# Mutating a nanobody against a KTSC domain-containing protein

Target, from Luteibacter pinisoli: MMRERVDSSVMAAIGYDPDAQVMEVEFVSGAVYRYAPVSGALYARFRTASSLGQFFDAYIRDVVPFTRLV

Starting nanobody (VHH): QVQLQESGGGLVQAGGSLRLSCAASGRVFRIAQMGWYRQAPGKERELVATISKGLGEYYADSVRGRFTIARDNAKNTVYLQMNSLNPEDTAVYYCNAMVRDDDYDDYDDYWGQGTQVTVSS

Predicted complex (target, then binder):
């Protein structure tokens, strides 16, 4: 999955596969997590949020099932 | 910090059903996600299903539609209802808990000892 770099104090890059409904988040620490299922609507709200970190904490972290990749 | 105890495994005929349980004890309020993995002889351990603290569910393609994961927060217990079992489901099933660490993006893994599921033809 191709990830795009983002402007965030905690996240370095985010990738999304709409067909699989899979999102990958690379943190500035170098850790990479896979989140699924992530709907296109949820992803669009995430990427347009004023703060990626605050949105992640409110709607994704410990809400969407996850697996550590790195 | 967290102890996991599986139960409910056993021998069942093809087409049958089993319900696995996993009771968590210890510092359960930090559990971000629980799940089931399985390992058949000669194969790598594989994810079966997970349920997050927010009750999001994820299933491996091989079990989607046949297995259901559920969480009873009052009992700190996760269940795996396994229906329409076939011999390919034969494996040791392991309960997993991902527990939040102090770091923003880190978790500690905890595992049960496993429970054998055997599906005969």
């Amino acid at each position: 999955m191709m990830r795009e770099r983002v402007d965030s104090s905690v996240m370095a890059a985010i990738g999304y596969d709409p067909d699989a409904q899979v999102m990958e988040v690379e943190f500035v620490s170098g850790a990479v997590y896979r989140y699924a299922p992530v709907s296109g609507a949820l992803y669009a709200r995430f990427r347009t949020a004023s703060s990626l970190g605050q949105f992640f904490d409110a709607y994704i972290r410990d809400v969407v099932p996850f697996t550590r990749l790195v | 910090q967290v102890q996991l105890q599986e139960s409910g495994g056993g021998l069942v005929q093809a087409g049958g059903s089993l319900r696995l349980s996993c009771a968590a004890s210890g510092r359960v309020f930090r559990i971000a996600q629980m799940g089931w993995y399985r390992q058949a002889p000669g194969k790598e351990r594989e994810l079966v299903a997970t349920i997050s603290k927010g009750l999001g569910e994820y299933y491996a393609d091989s079990v989607r539609g046949r297995f259901t994961i559920a969480r009873d927060n009052a009992k700190n217990t996760v269940y795996l209802q396994m229906n329409s079992l076939n011999p390919e489901d034969t494996a040791v099933y392991y309960c997993n808990a991902m527990v939040r660490d102090d770091d923003y993006d880190d978790y500690d893994d905890y595992w049960g000892q496993g429970t054998q599921v055997t599906v005969s033809s």

The site combined the target's aromatic Phe27, Tyr33, Phe56 and Phe66, a helical stretch bearing Asp57, Arg61 and Asp62, and a loop containing Pro65. Numbering is sequential along each chain, not by an antibody scheme. Every structure and outcome here was computed, and none has experimental confirmation.

## 1. A32S, Y58I

Together, A32S and Y58I outperformed the starting design in silico and became the running best. In CDR1, Ser32 replaced alanine's packing with a hydrogen bond to target Asp62. In CDR2, Tyr58 had hydrogen-bonded to target Arg34 and rested on Ala36 and Pro65; Ile58 sat against Pro65 and Phe66, a nonpolar patch suited to an aliphatic side chain. The pose also shifted, complicating attribution.

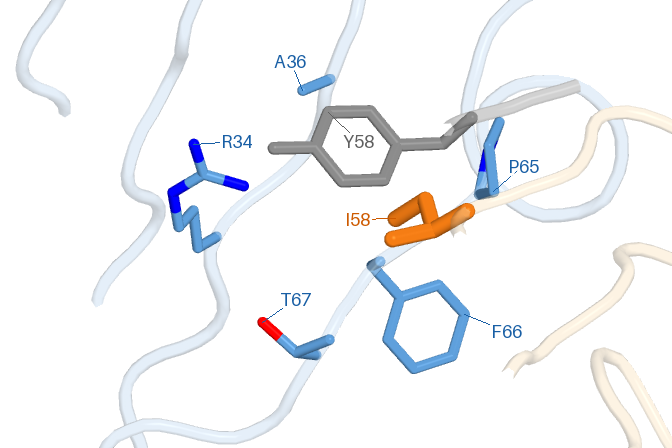
Y58I near target Arg34, Pro65 and Phe66, with the old side chain gray, the new one orange and target residues blue. Throughout, dashed lines are the polar contacts of just the one model drawn; the text counts only contacts that most of the models share.

## 2. T50W, G56K, R100Y, D109A

The combination T50W, G56K, R100Y and D109A was predicted to be severely damaging, and yielded no reliable pose. It removed two CDR3 salt bridges, Arg100 to target Asp57 and Asp109 to target Arg68, and enlarged two CDR2 residues that had only grazed the target.

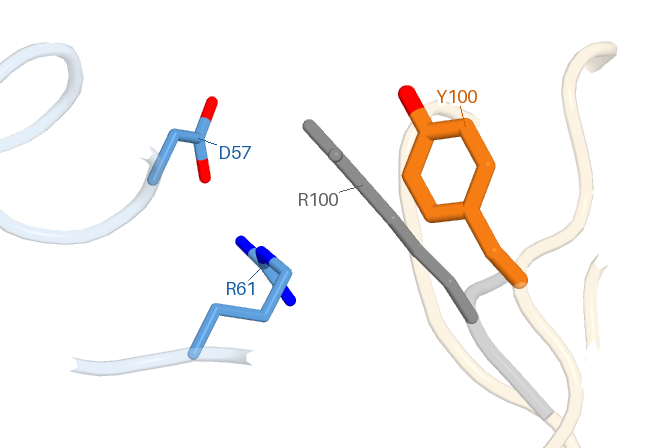
R100Y laid onto the earlier design's pose, beside target Asp57 and Arg61.

## 3. S32F, E57N, I58L, D106V

With S32F, E57N, I58L and D106V, the variant came out far behind in the prediction and could not be confidently placed. Phenylalanine and valine side chains cannot make the hydrogen bonds that Ser32 and Asp106 had made to target Asp62 and Ser29, a plausible cost.

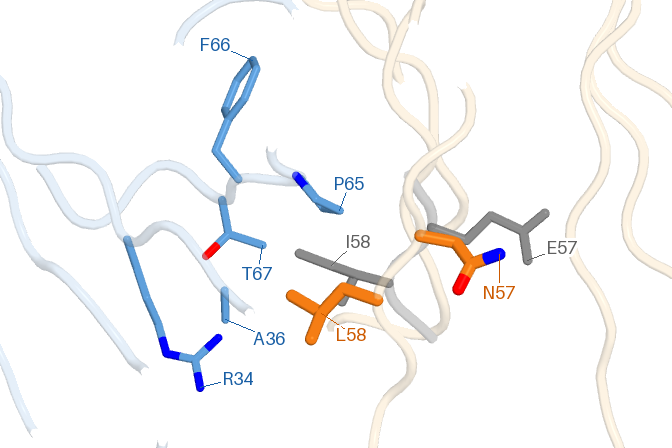
I58L and E57N near target Ala36, Pro65 and Phe66.

## 4. G54Y, Y107E

G54Y with Y107E underperformed badly in silico, leaving the pose uncertain. Gly54 had made a backbone-to-backbone hydrogen bond with target Asp62, a close approach that tyrosine might obstruct. Glutamate at 107 removed the ring that had lain against target Tyr33, Arg61 and Phe66.

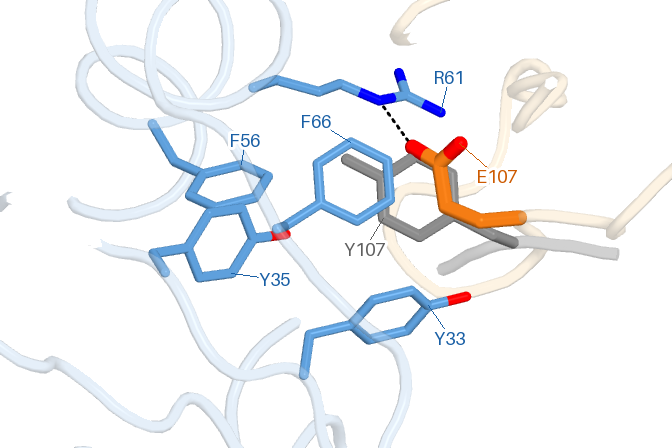
Y107E among target Tyr33, Tyr35, Arg61 and Phe66.

## 5. S52A, G56N

The predicted effect of S52A and G56N was strongly negative. Ala52 touched target Val63 but lacked the hydroxyl that had bonded to its backbone. Asn56 supplied a hydrogen bond to that backbone instead, while Ile58 lost target Phe66. Relocating the bond apparently did not compensate.

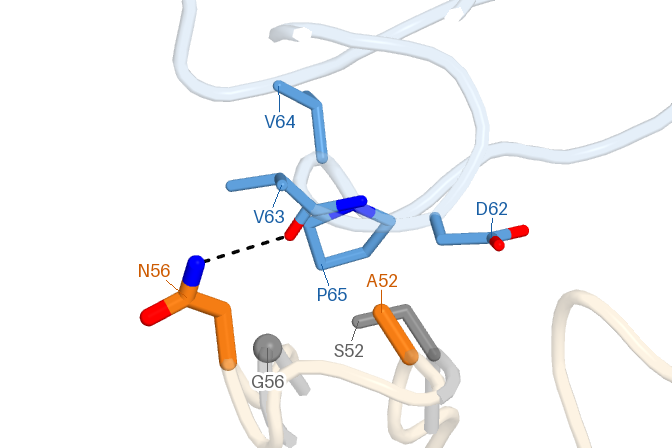
S52A and G56N beside target Val63 and Pro65.

## 6. I58N, Y107K

I58N and Y107K were predicted to diminish binding sharply, and no dependable pose emerged. Both binder residues had packed against target Phe66, so a polar amide and a charged lysine may have covered that ring poorly.

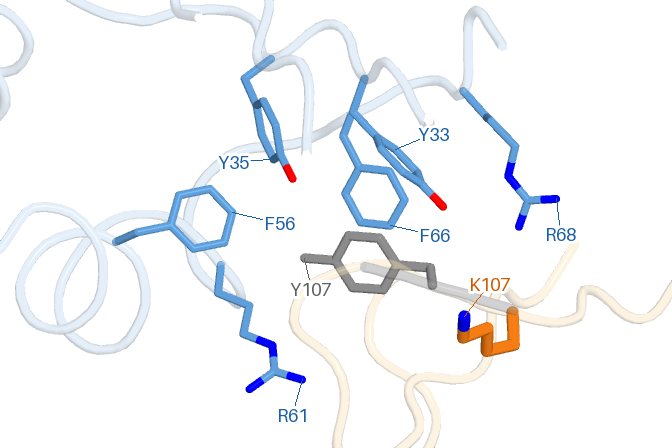
Y107K near target Tyr33, Arg61 and Phe66.

## 7. Q33E, S52A, Y107P, D109E

A variant carrying Q33E, S52A, Y107P and D109E fell far behind in the prediction, without a credible pose. Binder Gln33, Ser52 and Tyr107 had hydrogen-bonded to the backbone of target Phe66, Val63 and Tyr33, respectively. Each replacement removed a potential donor, including the backbone NH in proline's case.

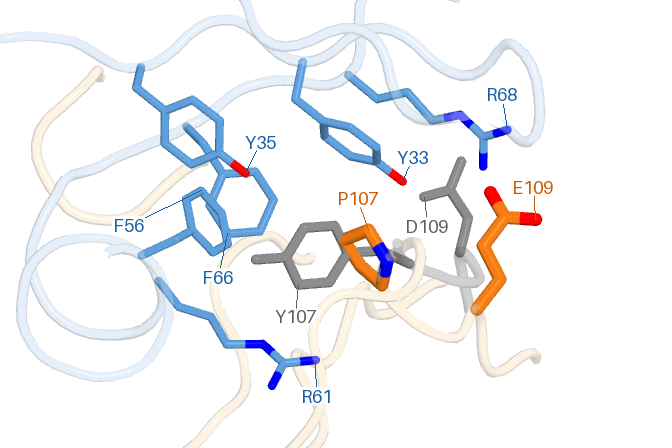
Y107P and D109E near target Tyr33, Phe66 and Arg68.

## 8. Y104F, D105P

Y104F and D105P underperformed the running best in silico. Tyr104 had rested on target Ser29, whereas Phe104 found no stable contact. Pro105 lost aspartate's packing on target Val10 and its backbone bond to Arg61, and binder Asp109 lost its salt bridge. Proline may have constrained CDR3 unfavorably.

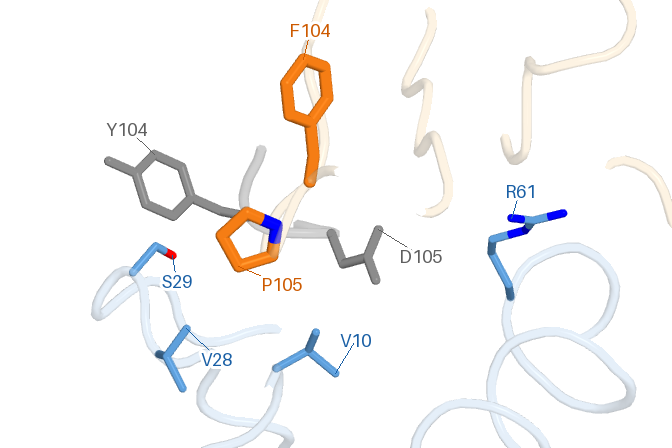
D105P and Y104F near target Val10, Ser29 and Arg61.

## 9. G56S, I58A

G56S plus I58A was predicted to be highly damaging. Both new residues touched target Pro65, but Ala58 no longer reached Phe66, suggesting that alanine was too short. Binder Arg100 also lost its salt bridge to target Asp57.

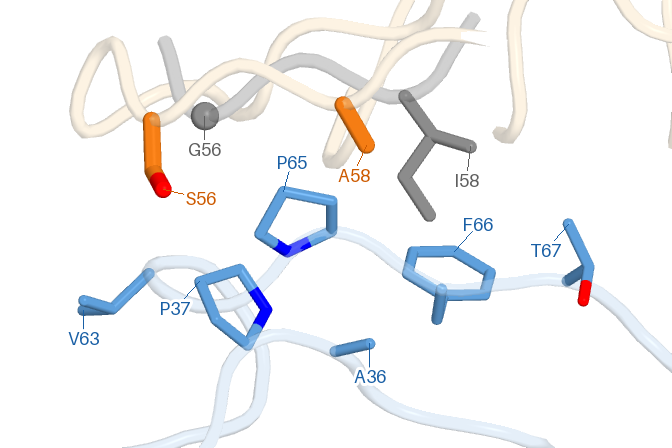
I58A and G56S beside target Pro65 and Phe66.

## 10. S52I, I58L, Y104R, D105E

For S52I, I58L, Y104R and D105E, the predicted effect was negative. Ile52 traded serine's hydrogen bond for packing along target Asp62 through Phe66. Leu58 kept only target Pro65, Arg104 made no lasting contact, and Glu105 touched target Val10 and Phe27. Binder Lys53 and Arg100 lost their salt bridges, which the extra packing seemingly could not offset.

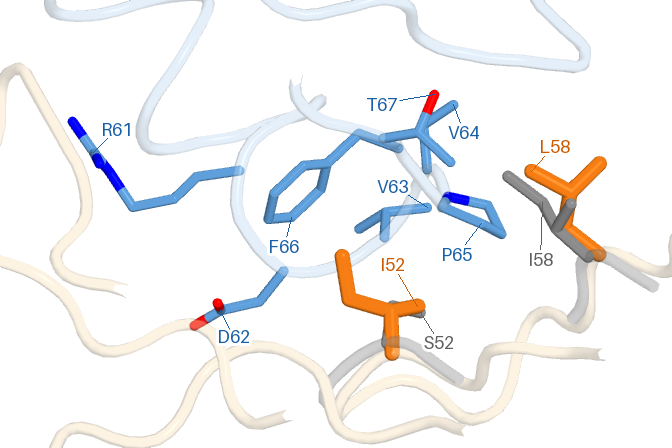
S52I and I58L along target Asp62 through Phe66.

## 11. S52I, Y104H

Pairing S52I with Y104H heavily underperformed in silico and left the binder's placement unresolved. Isoleucine again removed the hydroxyl that bonded to target Val63, while histidine replaced the tyrosine on target Ser29. Their contributions could not be separated.

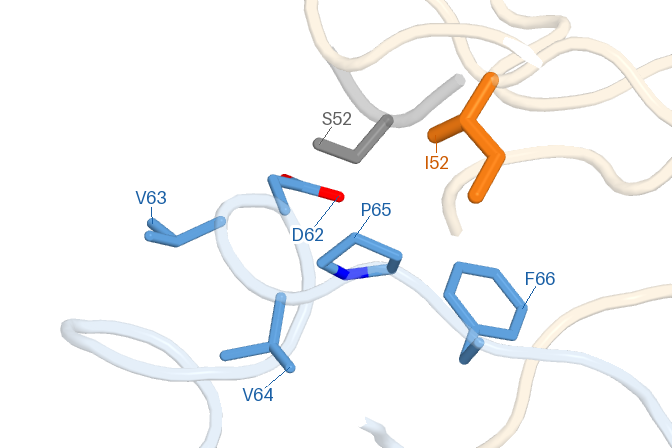
S52I beside target Asp62, Val63 and Pro65.

## 12. S52N, R100Y, Y104F, D106E

S52N, R100Y, Y104F and D106E were predicted to diminish binding greatly. Asn52 and Glu106 preserved the hydrogen bonds to target Val63 and Ser29, though Glu106 left Phe27. Tyr100 exchanged the salt bridge with target Asp57 for packing on Phe56 and Arg61, and Phe104 again stayed unengaged. Binder Asp102 gained a salt bridge to target Arg61, so the contacts only partly explained the drop.

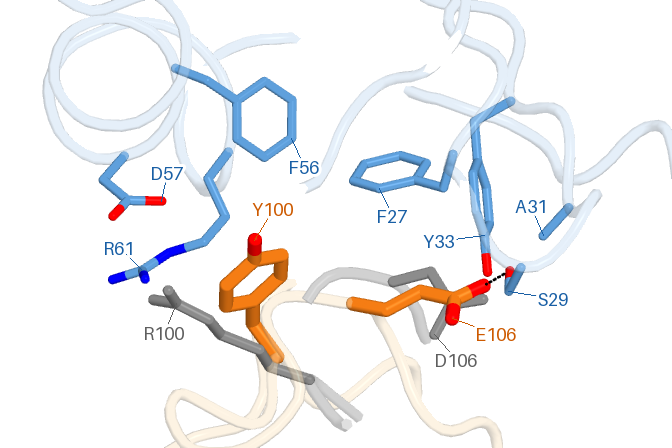
D106E and R100Y near target Phe27, Ser29, Asp57 and Arg61.

## 13. S32A, Q33R, R100I, Y107W

The set S32A, Q33R, R100I and Y107W came out well behind in the prediction, with no trustworthy pose. It removed the side chains bonding to target Asp62 and Asp57, and put larger residues at two positions touching target Phe66, possibly crowding it.

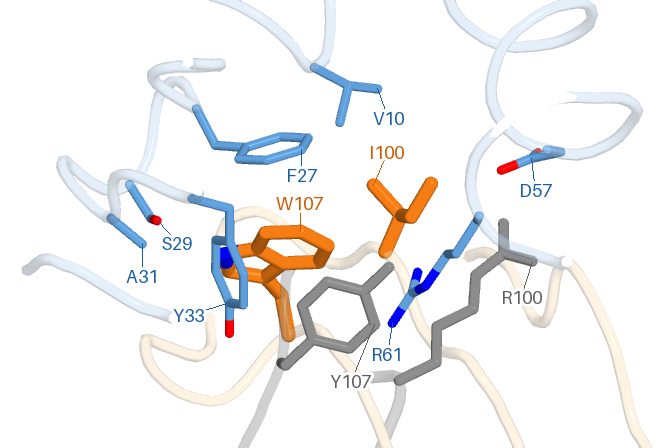
Y107W and R100I near target Tyr33, Asp57 and Arg61.

## 14. D106E, Y107T

D106E with Y107T had a strongly negative predicted effect, and the model settled on no convincing pose. Glutamate lengthened the side chain bonded to target Ser29. Short, branched threonine probably could not reproduce tyrosine's packing or its hydrogen bond to target Tyr35.

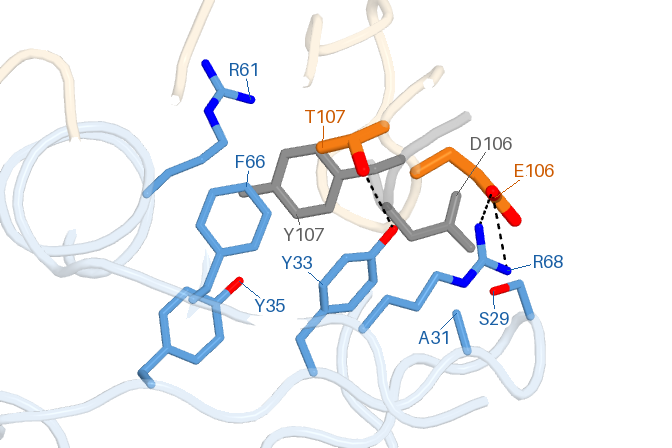
Y107T and D106E near target Ser29, Tyr33, Tyr35 and Phe66.

## 15. I58L, Y104F, D105G, Y107N

I58L, Y104F, D105G and Y107N were predicted to boost binding, and all four were carried into the running best. Phe104 left target Ser29 for a largely hydrophobic patch formed by Val10, Phe27, Gly53, Phe56 and Asp57. It had found no such seat in variants 8 and 12, so Gly105 may have let the loop bend there, while also removing a negative charge near target Asp57.

Asn107 hydrogen-bonded to target Tyr33, made backbone bonds to Tyr33 and Arg68, and still touched Phe66. Leu58 retained target Pro65. Binder Arg100 switched its salt bridge to target Asp62, which lost its bonds to Ser32 and Lys53. No mutation could be credited alone.

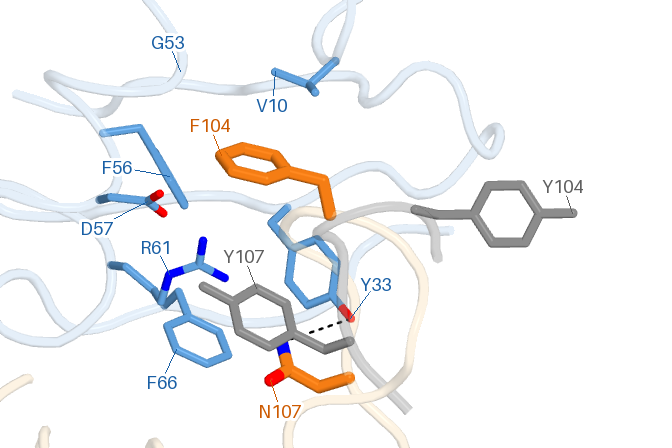
Y107N and Y104F among target Val10, Tyr33, Phe56 and Phe66.

## 16. D101N, F104S, N107Y, D108Y

D101N, F104S, N107Y and D108Y were predicted to be tolerated, finishing about level, and were not retained. Ser104 largely vacated the hydrophobic patch, while Tyr107 regained packing on target Tyr33 and Arg61 and its hydrogen bond to Tyr35. These changes may have offset each other. Neither Asn101 nor Tyr108 engaged the target steadily.

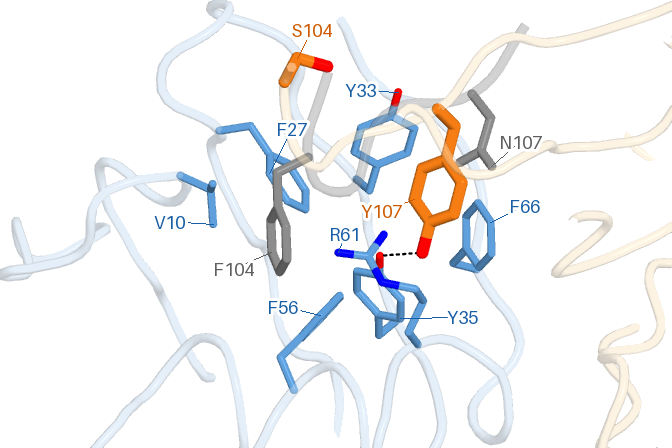
N107Y and F104S near target Val10, Phe27, Tyr33 and Tyr35.

## 17. E57L, R100E, G105W, N107A

The prediction put E57L, R100E, G105W and N107A far behind, without an assured pose. Glu100 reversed the charge that had paired with target Asp62, and Ala107 removed the amide bonded to target Tyr33. Tryptophan may also have been too large where Gly105 had skimmed target Phe27, Tyr33 and Phe56.

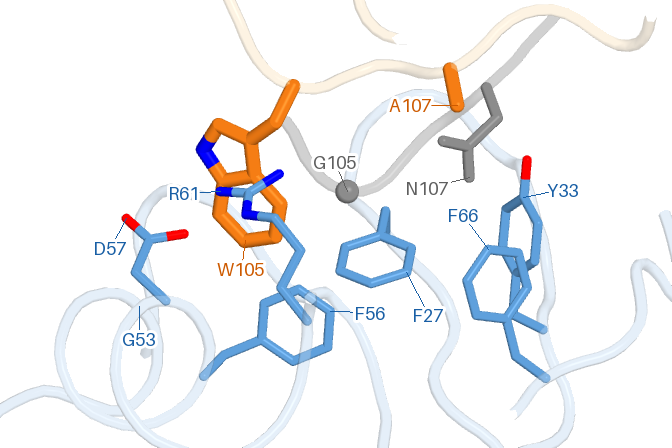
G105W and N107A laid onto the earlier design's pose, near target Phe27, Tyr33 and Phe56.

## 18. L58Y, M98I, F104L, D106S

L58Y, M98I, F104L and D106S underperformed in silico. Tyr58 added contact with target Ala36, but Ile98 lost methionine's contact with Arg68, and Leu104 no longer reached Val10 or Phe27. Ser106 gave up aspartate's hydrogen bond to target Tyr33 and salt bridge to Arg68 for a backbone bond to Arg61. The weaker hold on target Arg68 plausibly contributed.

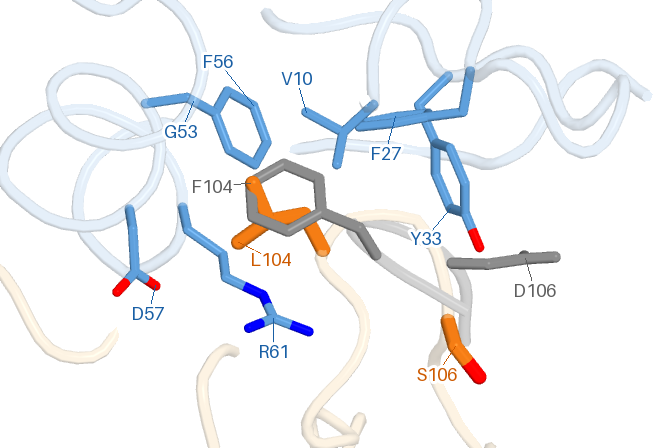
F104L and D106S near target Phe27, Tyr33, Phe56 and Arg61.

## 19. S32I, F104Y

S32I and F104Y were predicted to diminish binding. Ile32 packed against target Asp62 and Phe66, which serine had only brushed. Tyr104 kept target Val10, Phe27 and Asp57 but exchanged Gly53 and Phe56 for Arg61, perhaps because its hydroxyl fitted the patch less well. Binder Ser52 also lost its bond to the backbone of target Asp62.

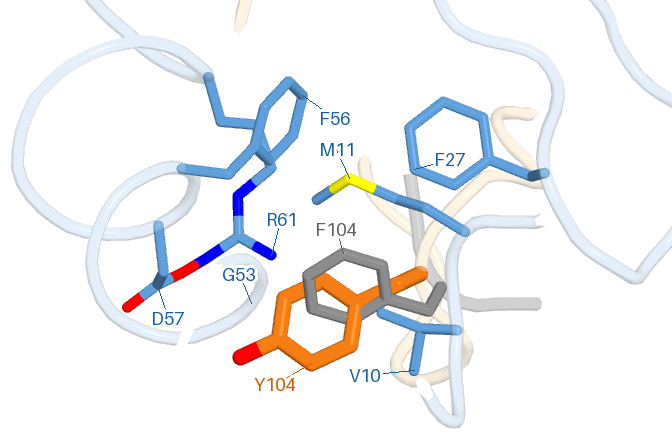
F104Y among target Val10, Phe27, Phe56 and Arg61.

## The final design

Variant 15 was the overall best, differing from the start by A32S, Y58L, Y104F, D105G and Y107N. It came out far ahead of the start in the prediction, with a moderately confident interface.

Final sequence: QVQLQESGGGLVQAGGSLRLSCAASGRVFRISQMGWYRQAPGKERELVATISKGLGELYADSVRGRFTIARDNAKNTVYLQMNSLNPEDTAVYYCNAMVRDDDFGDNDDYWGQGTQVTVSS

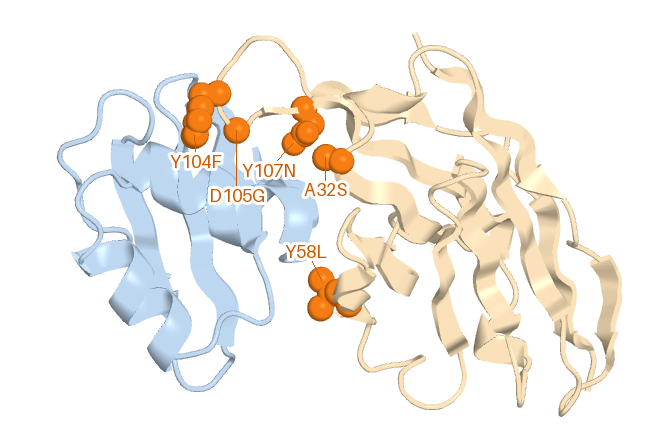
The final complex, with the target pale blue, the binder pale orange and side chains that differ from the start as orange spheres.

## What the predictions favor

Because mutations always came in groups, these preferences are inferences. In CDR3, the predictions favored Phe104 on target Val10, Phe27 and Phe56, with flexible Gly105 beside it, although Ser104 was tolerated in a variant that restored Tyr107. Position 107 suited asparagine or tyrosine, both able to hydrogen-bond and pack near target Tyr33 and Phe66. Charge pairing favored Arg100 opposite target Asp62 or Asp57, and Asp106 and Asp109 opposite target Arg68.

In CDR1 and CDR2, the predictions favored Gln33 and Ser52 hydrogen-bonding to the target backbone, glycines at 54 and 56, and isoleucine or leucine at 58 against target Pro65.

Changes to avoid, on this computed evidence, included bulk at 32, 54 or 56, replacing Ser52 or Arg100, proline at 105 or 107, and a charge at 107. Added packing that came at the expense of hydrogen bonds or salt bridges was generally predicted to be a poor trade.